The target is the 16S rRNA (guanine(966)-N(2))-methyltransferase RsmD from Pseudomonadota.

Target sequence: MSVKIISGLYRGRNLETPEYKGDESPVRPTKSRVREAGFNMLFARTDFADKLCLDLYCGSGAAGIEILSRGAEKVHFVDTDITWARKNAEHCKIPAEQWLSHRSDVLNFTTPDTVDIVFADPPYGQGLAEKTLEHKEQYGQTGTLWLLEVESRLDIDPEAFGFDLLKTKKYGKSTLYLLEQK

Starting minibinder: MDPEYRRRYEEKRRIFREFKEAEDAVDENPSEESERRLREVFERLNAAFLKYYAAYQADKRRRARARQ

Co-folded model of the target and the binder:
Amino acid sequence: MSVKIISGLYRGRNLETPEYKGDESPVRPTKSRVREAGFNMLFARTDFADKLCLDLYCGSGAAGIEILSRGAEKVHFVDTDITWARKNAEHCKIPAEQWLSHRSDVLNFTTPDTVDIVFADPPYGQGLAEKTLEHKEQYGQTGTLWLLEVESRLDIDPEAFGFDLLKTKKYGKSTLYLLEQK
Amino acid sequence: MDPEYRRRYEEKRRIFREFKEAEDAVDENPSEESERRLREVFERLNAAFLKYYAAYQADKRRRARARQ
Repeated sequence: MSVKIISGLYRGRNLETPEYKGDESPVRPTKSRVREAGFNMLFARTDFADKLCLDLYCGSGAAGIEILSRGAEKVHFVDTDITWARKNAEHCKIPAEQWLSHRSDVLNFTTPDTVDIVFADPPYGQGLAEKTLEHKEQYGQTGTLWLLEVESRLDIDPEAFGFDLLKTKKYGKSTLYLLEQK
Repeated sequence: MDPEYRRRYEEKRRIFREFKEAEDAVDENPSEESERRLREVFERLNAAFLKYYAAYQADKRRRARARQ
């Protein structure tokens, strides 16, 4: 089972994904379709060259590696388990100066850089999407673009958290939000 | 901005718009023809990205040397 980089410098590279207790895998084929749609929405607003990016709840690092493949300057991977993101970045042979990994609870993490783009794919069902938006000043500043993926049943109002909602689209159980931080 | 970098950036953006149109066409009317067109445009977009990225890197190096 693999997640594949869709476009760019590392197109076609397979990423390893976390194993879970029992027989279930978190990897879902529809996630690739959702990720592609998110990058298309984001690319309509900005190019990726010279951009510093933050991959919150990074898991395998798929979002961060994809944007590096599409020409981003640097990615910070943040998760309580950064094992797979590190392995995948190394397997893709991404230059070491283009990425850093941070084993941290996302809500306790503050970025060391001025960040242009934030990806956030918080685990479902724990209020983490709202909390992450509430803590936006830890991750970005006015003008930072966010690609937020949440469960579709979550009724969230990003404008109440100080974001401009640029675009949203539902993909079955997942909904994507493209936001600009105010 | 370096003229080659600007030219490649604009070409990439133009092909991206064609790609979005091809995606929309498949969404509206999935067929062998519309999907073939999407694949063709996707390959052109990837090729355009590679040329753009090379120009971006060259421009970046020139600007870095100019600061020294």

Every structure and every effect on binding described here is a computed prediction, and none has been measured.

Relative to the starting design, which is the first baseline, L38F is predicted to make an equivalent binder. Neither leucine nor the larger phenylalanine holds a lasting contact with the target from this site on binder helix 2. Binder F19 picks up a contact with target E36 to no evident benefit, and L38 stays.

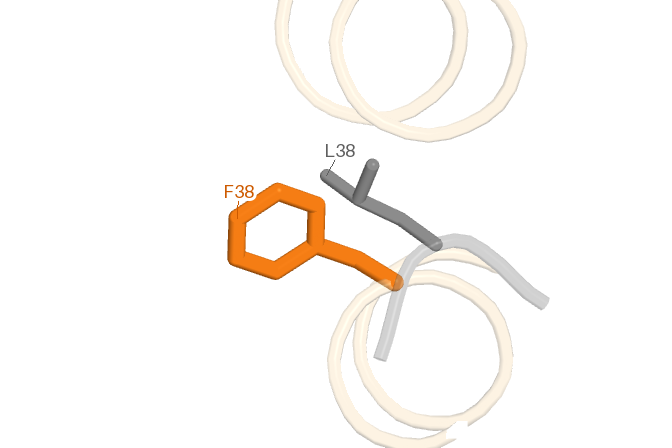
Close-up of L38F, with the old side chain gray and the new one orange; target residues, blue in close-ups, are too distant to be drawn here. In every panel, a dashed line is a polar contact in that particular model; the text follows the consensus of the predictions, so the two can differ.

Per the model, binding after E23Y on helix 1 moves upward from the baseline. The glutamate hydrogen-bonds to target N40 but sits near the like charge of target E36. Tyrosine removes that charge and lays its ring against target N40, M41, A44 and K167, and both changes plausibly help. The pose also shifts: binder F16 gains target T46 and D47, and binder F19 gains target F43. In exchange, binder Y9 leaves target D47, while binder K12 and R13 lose, respectively, their packing and backbone hydrogen bond with target F43. E23Y joins the baseline.

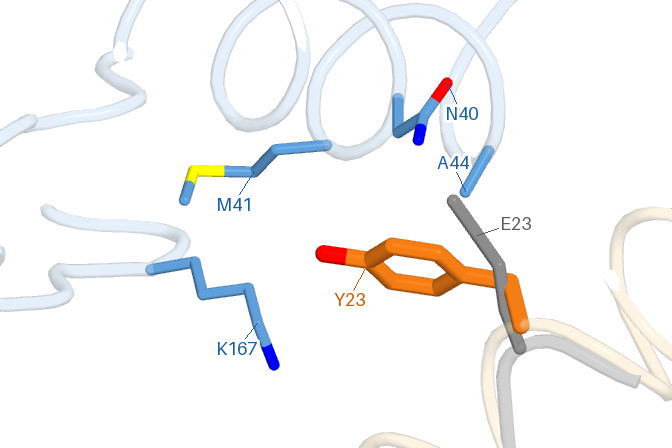
E23Y with target N40, M41, A44 and K167, the old binder overlaid on the new pose.

The predicted change in binding for F16I on helix 1 is a decrease. Phenylalanine spans target F43, T46 and D47, whereas isoleucine reaches only F43, and binder F19 also loses target A44. A shorter, branched side chain seems unable to cover the stretch from the target's helix into the following loop as a flat ring does. The edit is dropped.

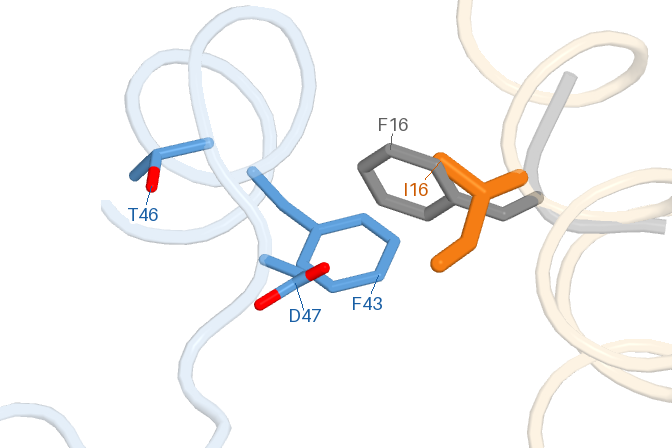
F16I beside target F43, T46 and D47.

Relative to the baseline, K20N on helix 1 is expected to make a poorer binder. Lysine rests against target A44, and asparagine keeps that contact while adding a hydrogen bond to its backbone. Binder F16, however, loses target D47. Bonding through so short a side chain may disturb the neighbouring packing, and K20 stays.

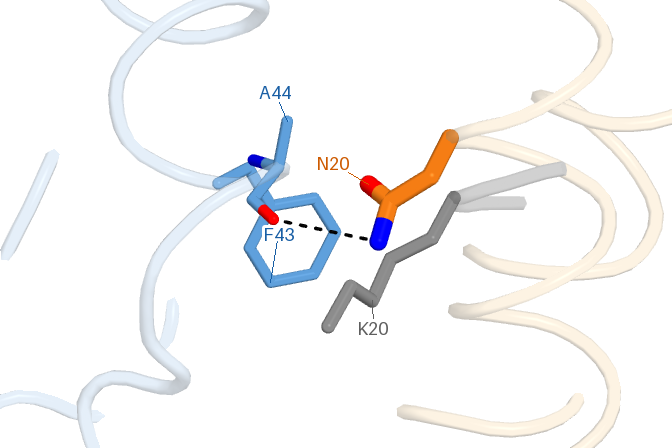
K20N beside target F43 and A44.

Modelled binding after Y5F moves neither up nor down. This site near the start of helix 1 has no persistent contact with the target with either ring, so the hydroxyl probably contributes little to the interface. The baseline keeps Y5.

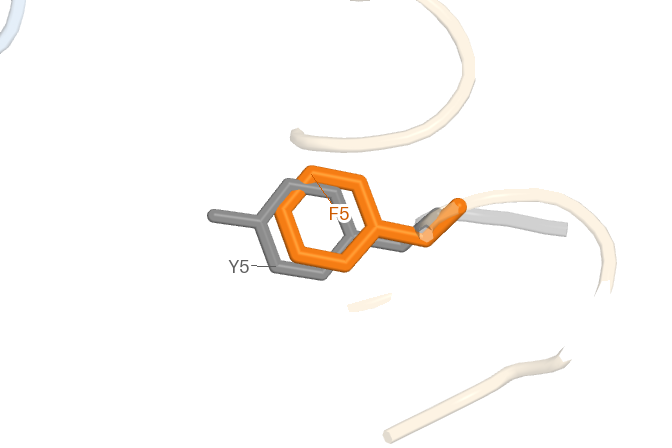
Y5F, with no target residue near enough to draw.

For F49L on helix 2, the computed effect on binding is a decrease. Phenylalanine lies across target G8, L9, R70 and G71. Leucine keeps R70 and meets target F43, but gives up the rest. Glycines leave the backbone exposed, and a broad aromatic face probably suits that surface better than a branched aliphatic one. F49 stays.

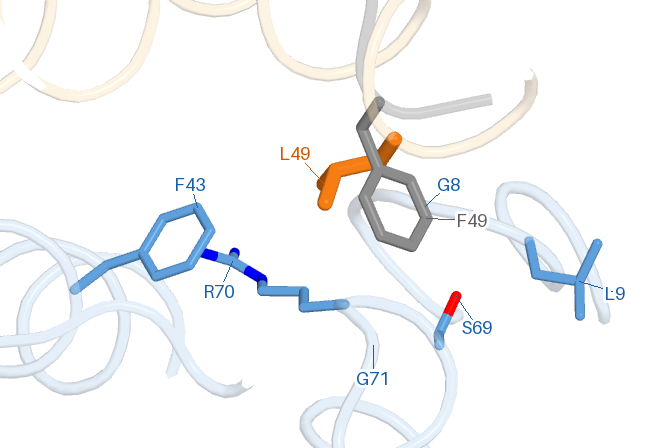
F49L among target G8, L9, F43, S69, R70 and G71.

Against the baseline, Y53F on helix 2 is predicted to give a poorer binder. Both rings touch target L9, so the local contacts do not explain the result. The visible loss is on the other helix, where binder F16 separates from target T46 and D47, which may reflect a small change in how the binder sits. The edit is not kept.

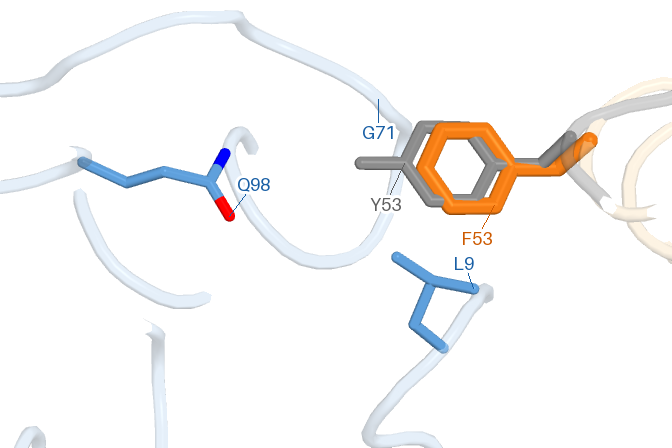
Y53F with target L9, G71 and Q98.

Per the model, binding after L45V on helix 2 moves upward. Leucine and valine both sit against target F43, and binder K20 loses its packing with target A44, so no added contact accounts for the gain. The smaller side chain may simply fit better beside target F43. The baseline now carries E23Y and L45V.

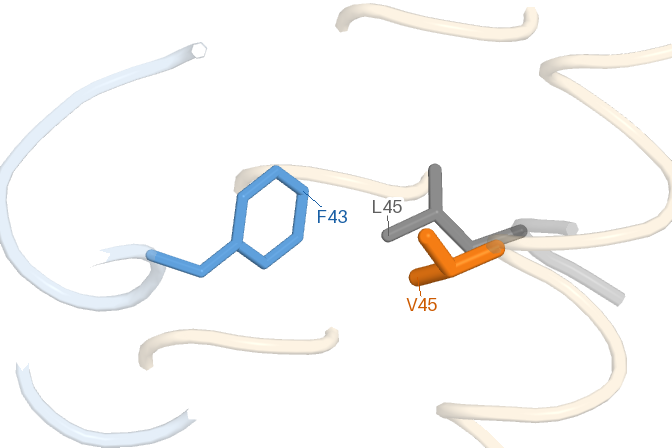
L45V beside target F43.

The prediction for F42M on helix 2 is essentially no change in binding. The ring covers target I6 and S7, while methionine only grazes target N40 and R70. Binder K20 regains target A44, and binder F16 loses target T46 and D47. The contacts do not make clear why these losses are tolerated. F42 stays.

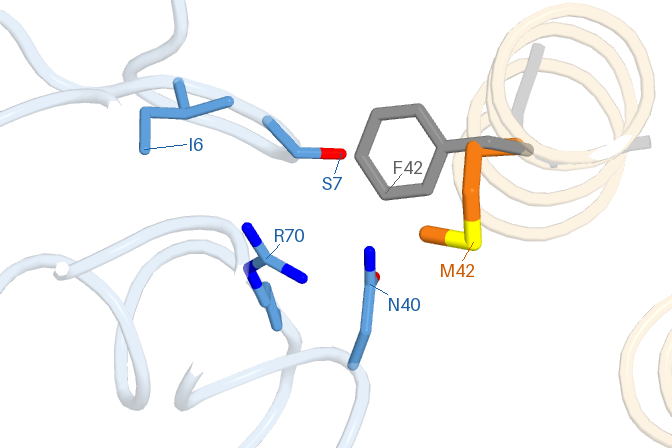
F42M with target I6, S7, N40 and R70.

Relative to the baseline, N46K on helix 2 is predicted to make a far poorer binder. Asparagine hydrogen-bonds to target S7 and the backbone of target G8. Lysine forfeits those bonds and brings a positive charge close to target R11. The salt bridge from binder E43 to R11 goes too, as does the contact of binder F42 with S7. Repulsion and lost polar contacts probably outweigh the gains farther along the helix, where binder Y52 meets target A49 and binder Y56 hydrogen-bonds to target E73. The edit is dropped.

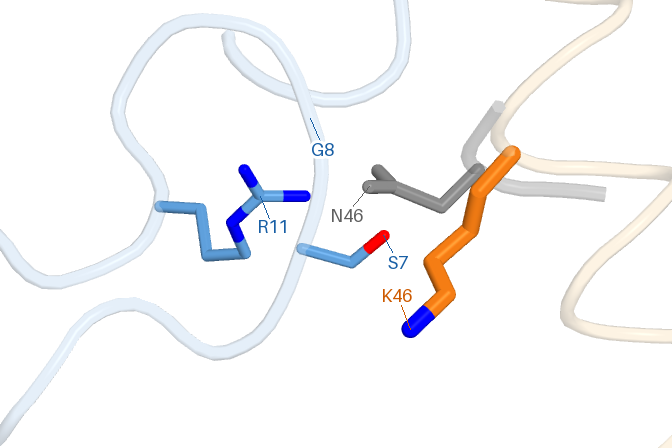
N46K beside target S7, G8 and R11.

In the model, binding after F16H on helix 1 rises above the baseline. Histidine keeps a flat ring against target F43 and D47, and although it lets go of target T46, it adds a hydrogen bond to the backbone of F43. Taken with the isoleucine variant, this suggests that the site favors a ring, especially one that can also engage the backbone. F16H joins E23Y and L45V in the baseline.

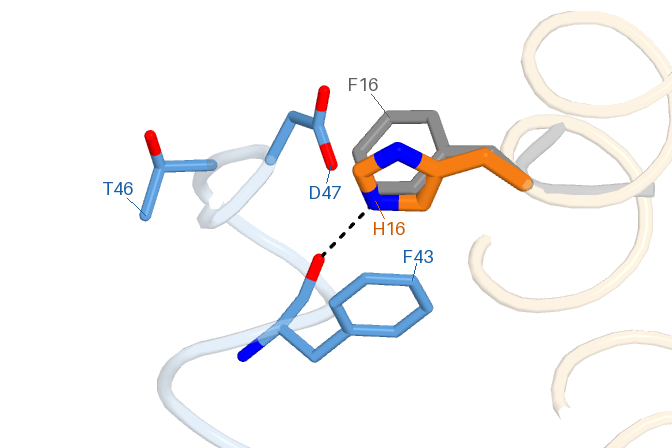
F16H beside target F43, T46 and D47.

The computed change in binding for N46E is negligible. Glutamate preserves the hydrogen bonds to target S7 and the G8 backbone, presses against S7 and forms a salt bridge with target R11. Binder H16 gains target T46, but binder F42 loses target I6 and binder L50 loses target L9. Those losses, or the cost of stripping water from a charge, may cancel the new bridge. An acid appears to suit this site much better than lysine does, but N46 stays.

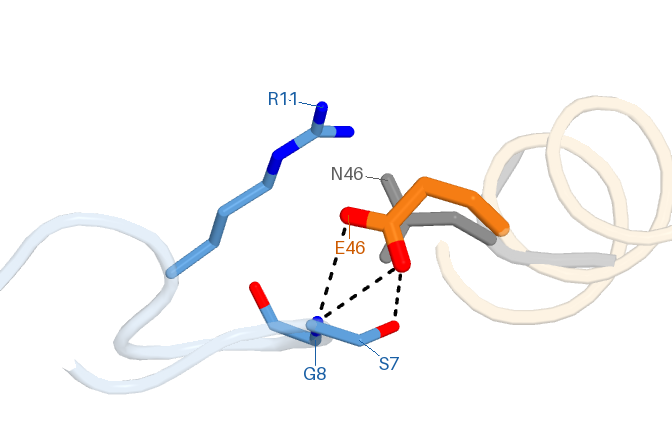
N46E beside target S7, G8 and R11.

Compared with the baseline, Y53H is expected to make an equivalent binder. Histidine leans on target L9 as tyrosine does, and the rest of the interface holds. A smaller, polar ring seems sufficient here, but it brings no advantage and is not carried forward.

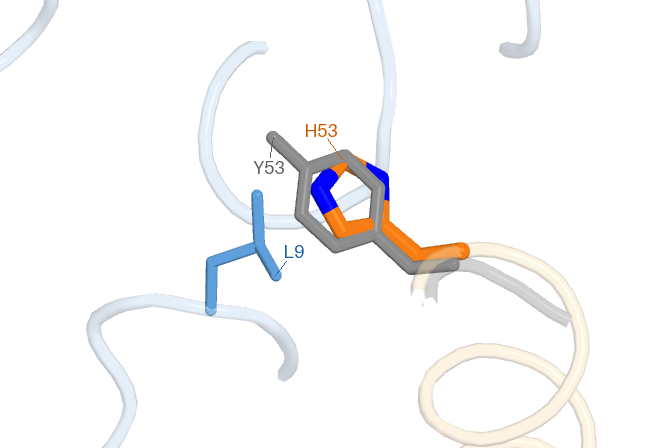
Y53H beside target L9.

Modelled binding after Y23I moves sharply downward. Of the patch that tyrosine covers, target N40, M41, A44 and K167, isoleucine retains only N40, and binder F19 also loses target A44. Isoleucine is uncharged too, so avoiding repulsion from target E36 is apparently not enough, and the reach and breadth of tyrosine probably matter in themselves. Y23 stays.

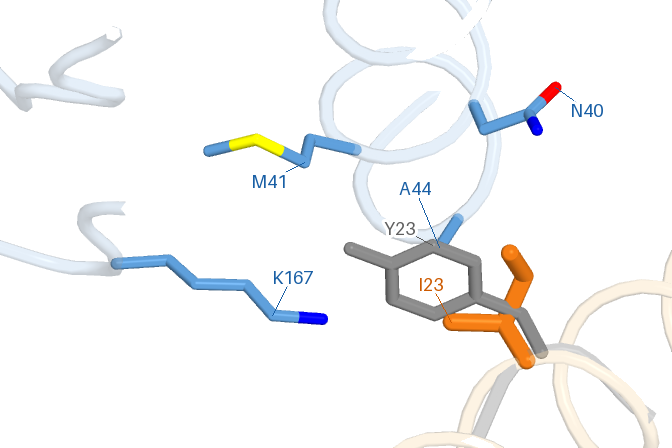
Y23I with target N40, M41, A44 and K167.

For K20Q, the predicted effect on binding is about nil. In this baseline lysine only brushes target A44, while glutamine settles against it and hydrogen-bonds to its backbone. Asparagine makes the same bond on an earlier baseline, also without benefit, so the bond appears to be worth little. The longer glutamine may form it without disturbing its neighbours. The baseline keeps K20.

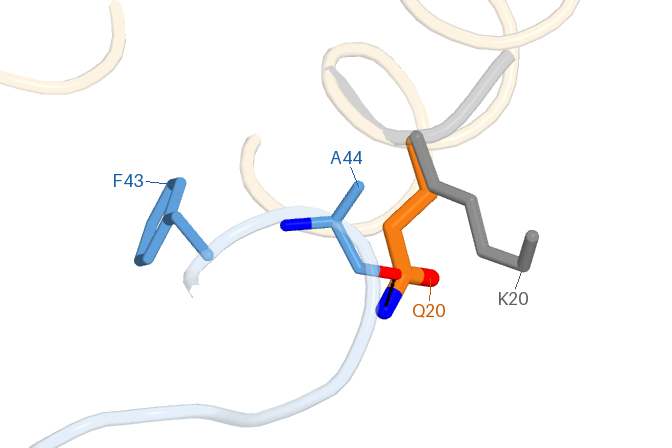
K20Q beside target F43 and A44.

Relative to the baseline, Y53S is predicted to give a comparable binder. Serine scarcely reaches target L9, which suggests that the tyrosine's packing there is dispensable. The position may prefer a polar group, since only phenylalanine fares worse, although that variant comes from a different baseline. Y53 stays.

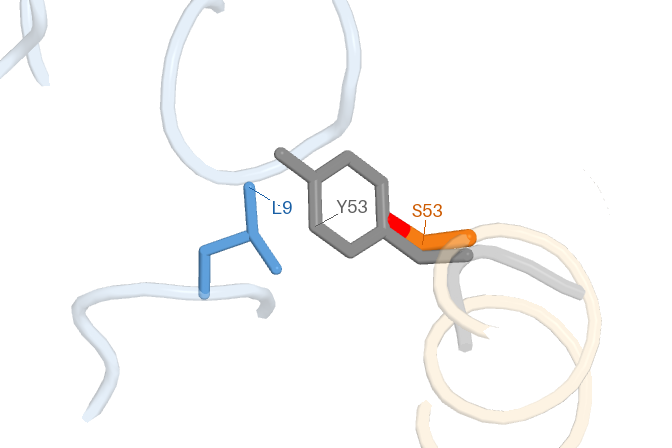
Y53S beside target L9.

Per the model, binding after F19Q on helix 1 falls far below the baseline. Phenylalanine sits against N40, F43 and A44 on the target's helix, whereas glutamine makes only glancing contact with N40 and F43. The loss spreads to both sides: binder H16 leaves target D47, and binder Y23 leaves target A44 and K167. The hydrophobic ring probably seats this whole face of helix 1, and F19 stays.

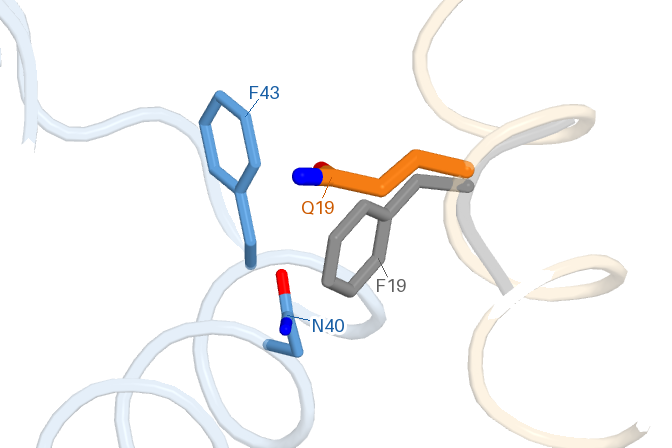
F19Q with target N40 and F43, the old binder overlaid on the new pose.

The best design overall carries E23Y, L45V and F16H. It is predicted to bind far better than the starting design, and its interface is modelled with confidence.

Final sequence: MDPEYRRRYEEKRRIHREFKEAYDAVDENPSEESERRLREVFERVNAAFLKYYAAYQADKRRRARARQ

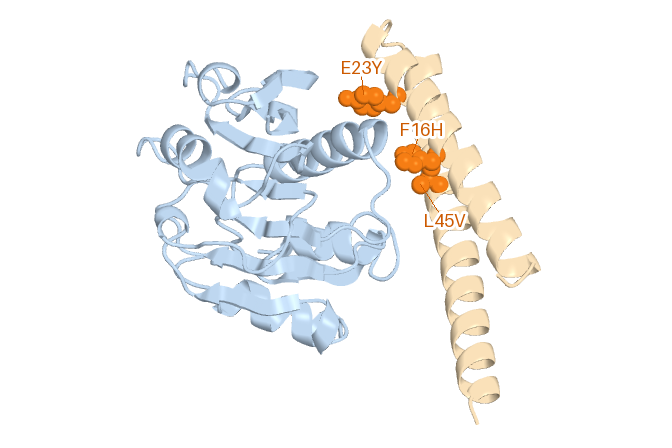
The whole final complex, with the target pale blue, the binder pale orange and the side chains from F16H, E23Y and L45V as orange spheres.

The predictions favor a row of rings on binder helix 1, facing the target from N40 to D47. Position 19 does best with a hydrophobic phenylalanine, position 23 with a tyrosine that reaches target M41 and K167, and position 16 with a histidine that both packs and bonds to the backbone of target F43. Salt bridges from binder K12 to target D47 and from binder D27 to target K167 and K169 flank this row, though no variant tests them.

On binder helix 2, the predictions favor valine over leucine at 45, against target F43, and phenylalanine at 49, over target G8, L9, R70 and G71. Position 46 calls for a hydrogen-bonding partner for target S7 and G8, either asparagine or glutamate, near the salt bridge between binder E43 and target R11.

The costliest edits in the model are lysine at binder position 46, glutamine at 19 and isoleucine at 23. Also best avoided are branched aliphatic side chains in place of the rings at 16 and 49, asparagine at 20 and phenylalanine at 53. Binder positions 5, 38 and 42 tolerate the edits tried, as 20 does glutamine and 53 does histidine or serine, but none of these brings a predicted gain.